# Editing an antibody against ammodytoxin C

A loop phenylalanine, touched by both antibody chains, marks this site on ammodytoxin C, a basic phospholipase A2 from the venom of Vipera ammodytes ammodytes. All structures and outcomes here come from prediction, and no affinity has been measured.

Target: SLLEFGMMILGETGKNPLTSYSFYGCYCGVGGKGTPKDATDRCCFVHDCCYGNLPDCSPKTDRYKYHRENGAIVCGKGTSCENRICECDRAAAICFRKNLKTYNYIYRNYPDILCKEESEKC

Starting Fv: VH: EVQLVQSGAEVKKPGASVKVSCKASGYNLGTSILHWVRQAPGQGLEWIGGIFIPFGVTVYRRKFQGRVTMTADTSTSTVYMELSSLRSEDTAVYYCARLSDSFAFDVWGQGTLVTVSS VL: DVQVTQSPSSLSASVGDRVTITCRSSQSFSFFRRKGIISWYLHKPGKAPQLLIYELSKRASGVPDRFSGSGSGTDFTLTISSLQPEDFATYYCMQSSKSSHTFGQGTKVEIK

Structure prediction before any mutation:
């Protein structure tokens, strides 16, 4: 669920997931149109695509289990949906961590009006 | 100390325009998002719109679209709101407010009373 | 458009009372991926509004611990655990979205 995803992001990045990633660029949080602004925004684009591969799952509300081994995220065993949602979230959290050095503070609250280009295909 | 200081009270006739200034100090206006909020007598707070200074764009509440213009002059650290075609129901105290990193209005100007009367 | 409704519109209470103000959004609040962030403001006549609570439940700097915020989904609450004379004011919730902000209608708190 979004609760586990938020905790995963906090653990990977040290950033508050609500204020750092809820309105970032064109794809993080609300949105889903335009050209991803940077690598962090592209993490969100890929994450949206990952959820899109799970049309019969409920990624926002279905809770899954995970733990950490030496800092690495390890998805626990659950239903097929829970396992696949966890892997989507895990990939995004790792992607955010990898791209922290290019995280652009001014993109944290990116206005929707600037996300009007034709969207890339997943 | 972060402050927003607004221009003084104004009295206008119906059909005129008013331009209220909001001068920022103690932080970098160029990376800021500022909004305007008003309160008419006996009414609640009403969001008017905002200026996303880093991107050079504005967003206005629909009921003000076409009558309001917000601009920024970063060289003087000042944001302006101009409201045209004034009516008596535009009589209100107008506030500028900074949108914080937590998406809340953490710093407010002192308010500017605009009175529209014949 | 997001609509935000507060209740009650006004209330009278004594010093020391627990006061609860409710804010309801027309759209479901999502912690991470969807719709807005809730904040609460205090407004006294002749003064600028003052931020009390941000990010649903965090107190702004200098705000006493008698103020707390909570909620989930579309229902949010501001609680004043022990009302003080200086708490006479009108209180507003605000839902923030990416491009816009919506205030509730306000709740006037009168001290008996």
């Amino acid at each position: 669920s979004l609760l586990e995803f938020g905790m995963m992001i906090l653990g990977e990045t040290g950033k508050n997931p609500l204020t750092s990633y809820s309105f970032y660029g064109c794809y993080c949080g609300v949105g889903g149109k335009g050209t991803p602004k940077d690598a962090t925004d592209r993490c969100c684009f890929v994450h949206d695509c990952c959820y899109g591969n799970l049309p019969d799952c409920s990624p926002k509300t279905d809770r899954y289990k995970y733990h950490r081994e030496n800092g690495a995220i390890v998805c626990g065993k659950g239903t097929s949906c829970e396992n696949r949602i966890c892997e989507c979230d895990r990939a995004a959290a790792i992607c955010f961590r990898k791209n922290l050095k290019t995280y652009n503070y001014i993109y944290r609250n990116y206005p929707d009006i600037l996300c009007k280009e034709e969207s890339e295909k997943c | 100390e972060v402050q927003l200081v607004q221009s003084g009270a104004e009295v206008k006739k119906p059909g005129a325009s008013v331009k209220v200034s909001c001068k920022a100090s103690g932080y970098n206006l160029g990376t800021s998002i500022l909004h305007w909020v008003r309160q008419a007598p006996g009414q609640g707070l009403e969001w008017i719109g905002g200026i996303f200074i880093p991107f050079g764009v504005t967003v206005y509440r629909r009921k003000f679209q076409g009558r309001v213009t917000m601009t920024a002059d970063t060289s003087t650290s000042t944001v302006y709101m101009e409201l045209s075609s004034l009516r008596s129901e535009d009589t209100a105290v107008y506030y500028c407010a900074r949108l914080s990193d937590s998406f809340a209005f953490d710093v407010w100007g002192q308010g500017t009373l605009v009175t529209v009367s014949s | 458009d997001v609509q935000v409704t507060q209740s009650p519109s006004s209330l009278s209470a004594s010093v020391g009372d627990r006061v609860t103000i409710t804010c309801r959004s027309s759209q479901s609040f999502s912690f991470f991926r969807r719709k807005g962030i809730i904040s609460w403001y205090l407004h006294k006549p002749g003064k600028a509004p003052q931020l009390l609570i941000y990010e649903l439940s965090k107190r702004a700097s200098g705000v006493p611990d008698r103020f707390s915020g909570s909620g989930s989904g579309t229902d949010f609450t501001l609680t004043i655990s022990s009302l003080q004379p200086e708490d006479f004011a009108t209180y507003y919730c605000m839902q923030s979205s990416k491009s816009s902000h919506t205030f509730g209608q306000g709740t006037k708190v009168e001290i008996k």

Binder residues are marked HC (heavy chain) or LC (light chain), and numbering is sequential along each chain. Each step edits the template, the best design so far, and is compared with it.

## Step 1

Problem: What does LC S99N do in CDR-L3?

Solution: Predicted binding is improved, and the edit enters the template. Serine only grazes target Asp112, whereas asparagine rests against target Pro111, suggesting that the longer side chain fits this loop better.

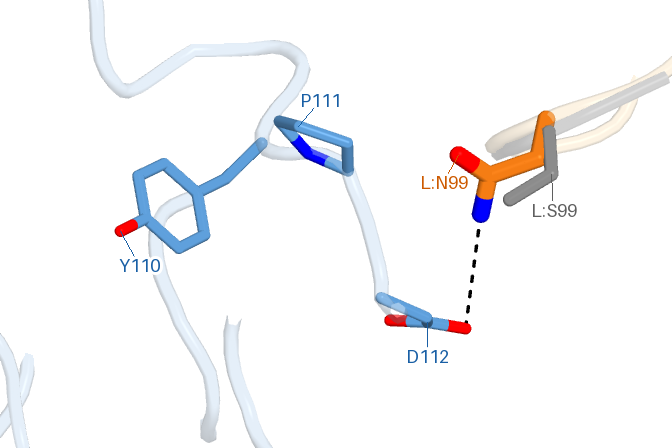
LC S99N, with the old side chain gray, the new one orange, and target Tyr110, Pro111 and Asp112 blue. Only one of the repeated predictions is pictured each time, with dashes for its possible hydrogen bonds; a bond that most other predictions lack is treated as absent in the text.

## Step 2

Problem: HC D101G removes a CDR-H3 side chain. What follows?

Solution: Predicted binding is essentially unchanged, so the template stays. Aspartate forms a salt bridge and a backbone hydrogen bond with target Arg108, which glycine merely brushes. These bonds may be dispensable, or offset by new CDR-L1 contacts.

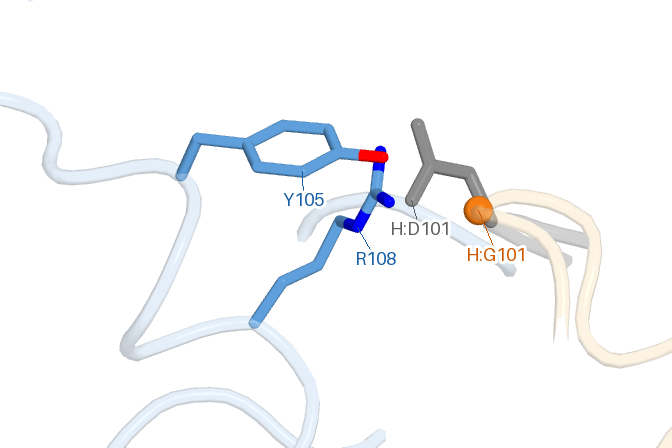
HC D101G beside target Tyr105 and Arg108.

## Step 3

Problem: How does an aromatic residue fare there, in HC D101W?

Solution: It scores far below the template. Tryptophan meets target Tyr105 and Ile106 and keeps the backbone bond to Arg108, but loses the salt bridge. Since glycine loses that bridge harmlessly, bulk is the likelier cause.

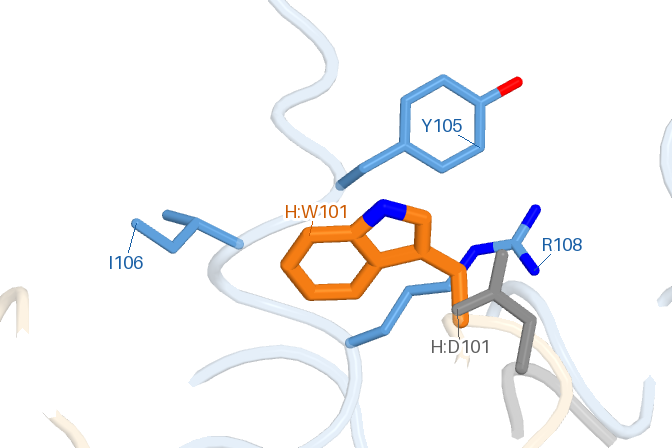
HC D101W with target Tyr105, Ile106 and Arg108.

## Step 4

Problem: LC S97V puts a branched side chain in CDR-L3. What happens?

Solution: The modelled interaction probably gets weaker, and serine stays. Both residues only skim target Phe23, so the contacts offer no clear explanation.

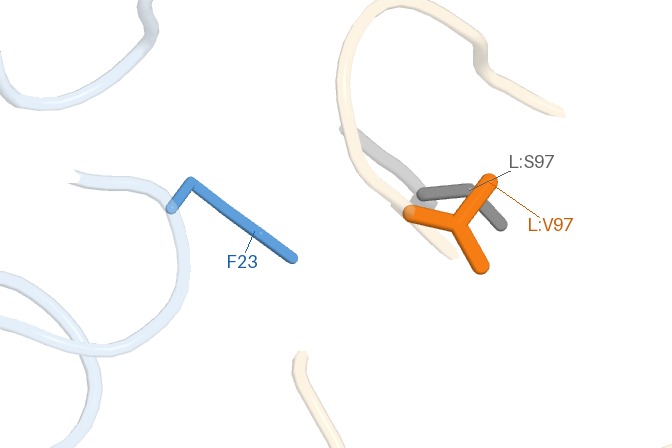
LC S97V near target Phe23.

## Step 5

Problem: What comes of lengthening the CDR-H3 acid with HC D101E?

Solution: It scores level with the template and is not kept. Glutamate preserves the salt bridge and backbone bond to target Arg108, so the extra methylene appears tolerated.

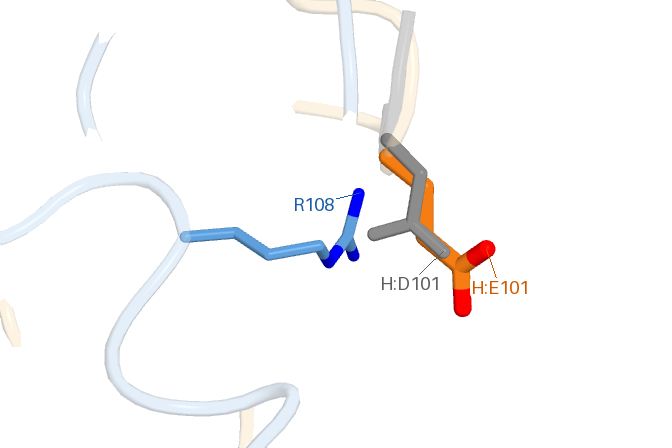
HC D101E beside target Arg108.

## Step 6

Problem: HC S102A removes a CDR-H3 hydroxyl. How does it compare?

Solution: Predicted binding holds steady, and the template stands. Either residue lightly touches target Thr19, and alanine also grazes Arg108. The neighbouring HC Asp101 salt bridge disappears, again without evident cost.

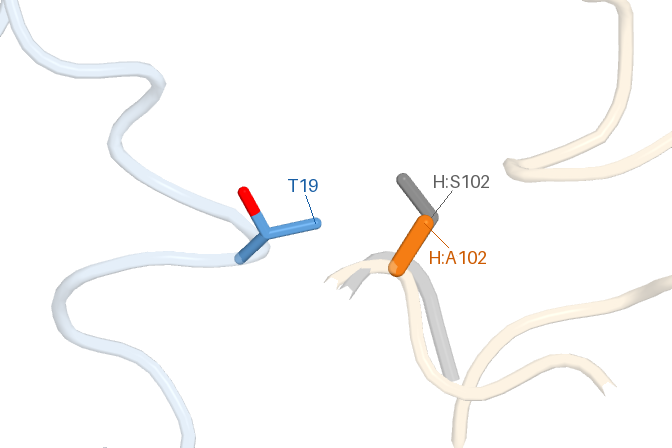
HC S102A near target Thr19.

## Step 7

Problem: What is the effect of HC F55M in CDR-H2?

Solution: The variant is predicted to bind more weakly and is dropped. Phenylalanine lies against target Ile106, Tyr107, Tyr110, Pro111 and Leu114, while methionine loses Ile106 and Tyr107. A broad ring seems to cover this hydrophobic patch better than a flexible chain.

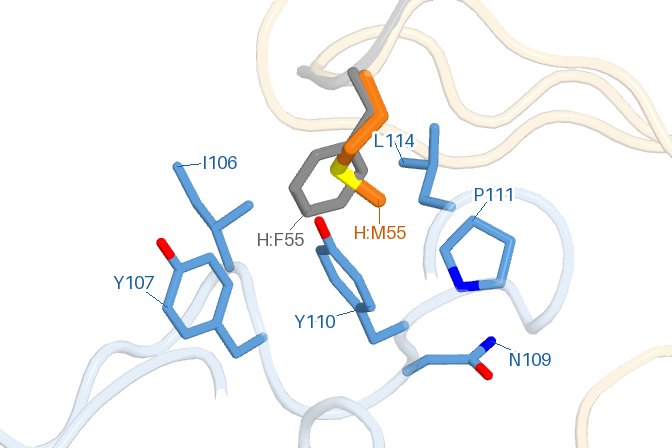
HC F55M among target Ile106, Tyr107, Tyr110, Pro111 and Leu114.

## Step 8

Problem: LC K98M makes a CDR-L3 side chain neutral. What results?

Solution: It underperforms in silico by a wide margin. Lysine lies along target Phe23 and Tyr110, hydrogen-bonds to the Gly25 backbone and forms a salt bridge with Asp112. The variant cannot be placed reliably on the target, plausibly because methionine lacks the charged amine behind those bonds.

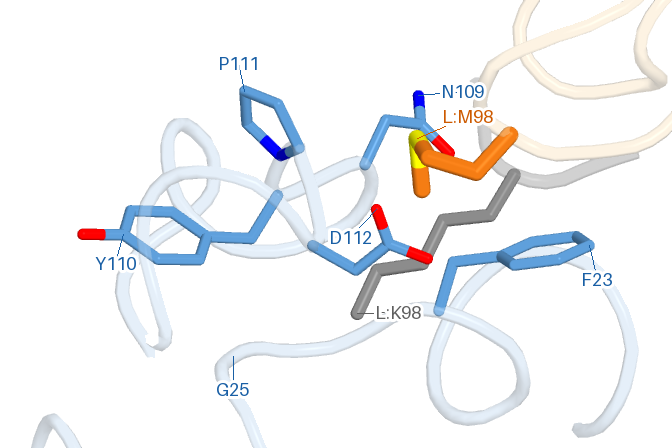
LC K98M with target Phe23, Gly25, Tyr110 and Asp112.

## Step 9

Problem: How does LC I37V fare in CDR-L1?

Solution: Predicted binding is reduced, so isoleucine remains. It spans target Leu18 and Phe23, whereas valine reaches only Leu18. The shorter hydrophobic reach may account for the decline.

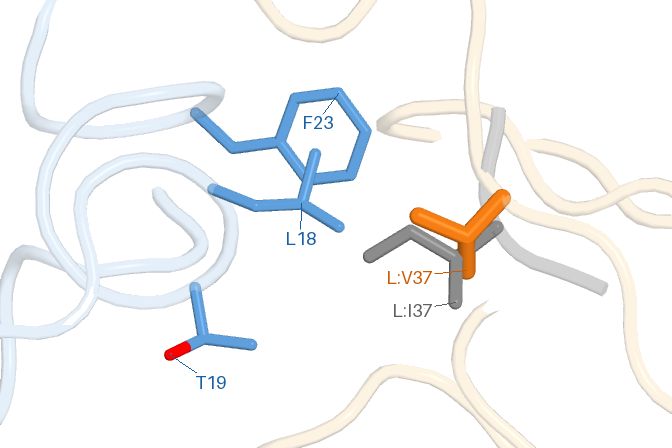
LC I37V beside target Leu18, Thr19 and Phe23.

## Step 10

Problem: LC R33K exchanges basic residues in CDR-L1. What follows?

Solution: It scores slightly above the template and replaces it. Arginine pairs with target Asp48 in the starting model, but by now only grazes Leu2, and lysine has no lasting target contact. The benefit may be indirect, since LC Asn99 gains a hydrogen bond to the backbone of target Tyr110.

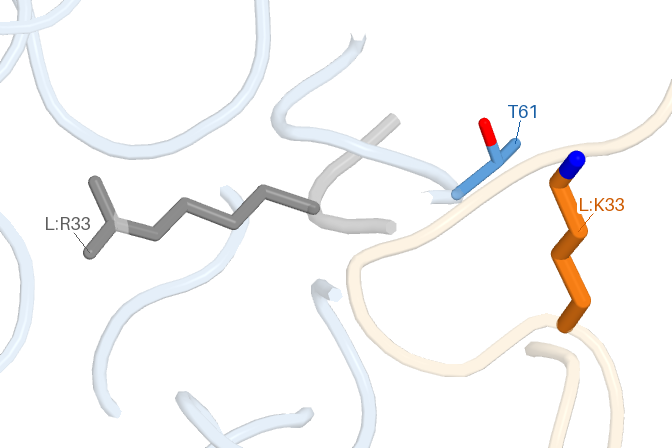
LC R33K near target Thr61, with the old binder overlaid on the new pose.

## Step 11

Problem: What does LC S97L do in CDR-L3?

Solution: The modelled interaction is about as strong as before, and serine is retained. Leucine likewise only skims target Phe23. CDR-L1 gains contacts with target Lys60 and Thr61 while losing others, including that of LC Ile37 with target Phe23, and these shifts may cancel.

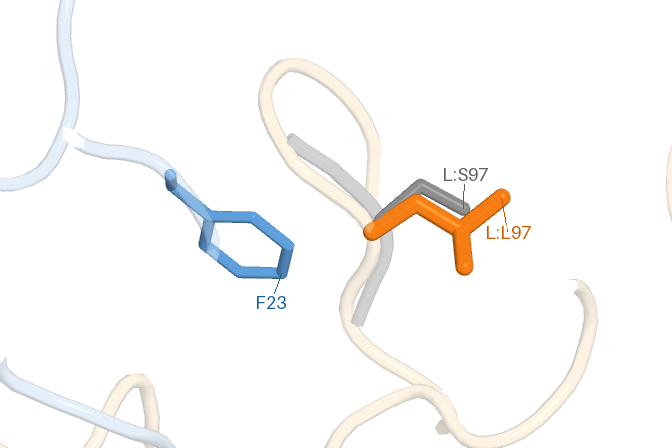
LC S97L near target Phe23.

## Step 12

Problem: How does a branched hydrophobic residue fare in CDR-L3 with LC K98I?

Solution: Predicted binding is greatly reduced, and lysine stays. No dependable model of the complex emerges. Like methionine, isoleucine cannot reproduce lysine's bonds to target Gly25 and Asp112, suggesting that hydrophobic contact alone is insufficient here.

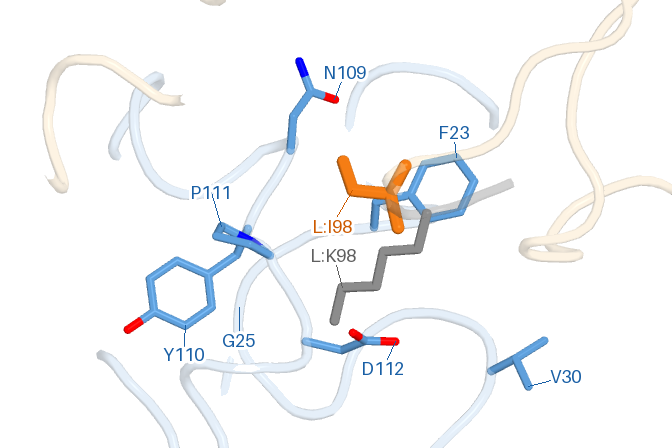
LC K98I with target Phe23, Gly25, Tyr110 and Asp112.

## Step 13

Problem: LC K35G removes a CDR-L1 side chain. What happens?

Solution: The variant slightly outperforms the template in silico and takes its place. Lysine only brushes target Leu18, and glycine makes no persistent contact. LC Phe29 now meets target Val30, while LC Asn99 trades its bond to target Tyr110 for contact with Asp112. Glycine's flexibility may let the loop settle differently.

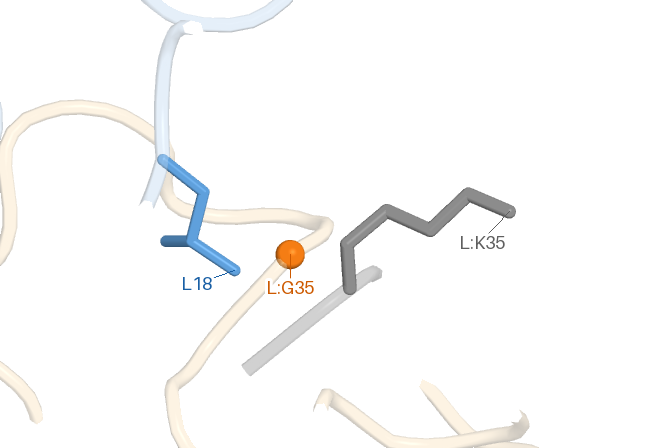
LC K35G near target Leu18.

## Step 14

Problem: What comes of adding a hydroxyl in CDR-H2 with HC F52Y?

Solution: Predicted binding is effectively unchanged, and the edit is left out. Both rings rest on target Pro111, and the hydroxyl adds no hydrogen bond to the target. Contacts elsewhere shift without apparent net effect.

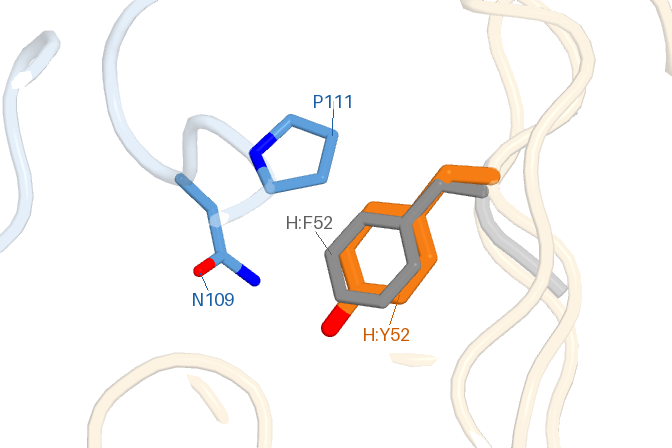
HC F52Y beside target Asn109 and Pro111.

## Step 15

Problem: How does LC S97L fare now that the template carries LC Gly35?

Solution: It again scores about level and is not adopted. Contact with target Phe23 stays marginal. LC Phe31 moves from target Ser22 and Gly29 to Phe23 and Val30, seemingly part of an even exchange.

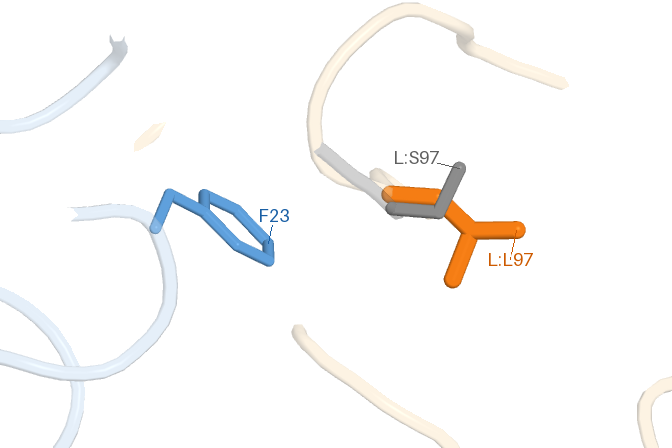
LC S97L beside target Phe23.

## The resulting design

The best design carries LC R33K+K35G+S99N and is predicted to bind far more tightly than the start.

Final Fv: VH: EVQLVQSGAEVKKPGASVKVSCKASGYNLGTSILHWVRQAPGQGLEWIGGIFIPFGVTVYRRKFQGRVTMTADTSTSTVYMELSSLRSEDTAVYYCARLSDSFAFDVWGQGTLVTVSS VL: DVQVTQSPSSLSASVGDRVTITCRSSQSFSFFKRGGIISWYLHKPGKAPQLLIYELSKRASGVPDRFSGSGSGTDFTLTISSLQPEDFATYYCMQSSKNSHTFGQGTKVEIK

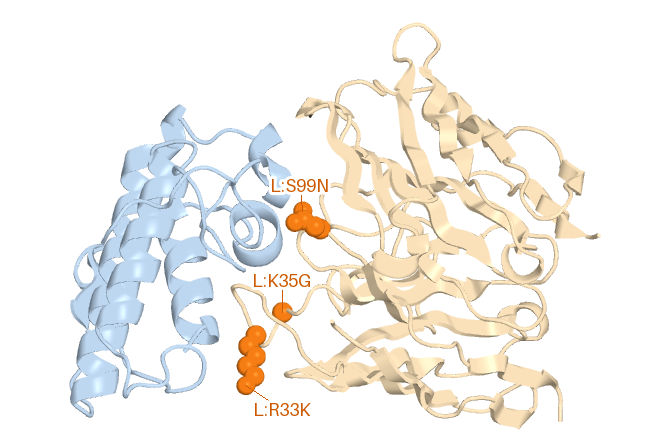
The final complex, with the target pale blue, the binder pale orange and side chains that differ from the start as orange spheres.

## What this target wants

The predictions favor lysine at LC 98 most clearly, with its amine reaching target Gly25 and Asp112. They also favor an aromatic ring at HC 55 over the target patch from Ile106 to Leu114, isoleucine at LC 37 by target Leu18 and Phe23, and asparagine at LC 99 beside target Pro111 and Asp112. LC Lys33 and LC Gly35 bring small, probably indirect gains.

In the final model, HC Phe103 also meets target Phe23, and LC Phe31 and LC Phe32 cover hydrophobic residues toward the target's N-terminus, though no edit tests them.

The predictions tolerate glycine or either acid at HC 101, but argue against tryptophan there, hydrophobic replacements at LC 98, methionine at HC 55, and valine at LC 37 and probably at LC 97.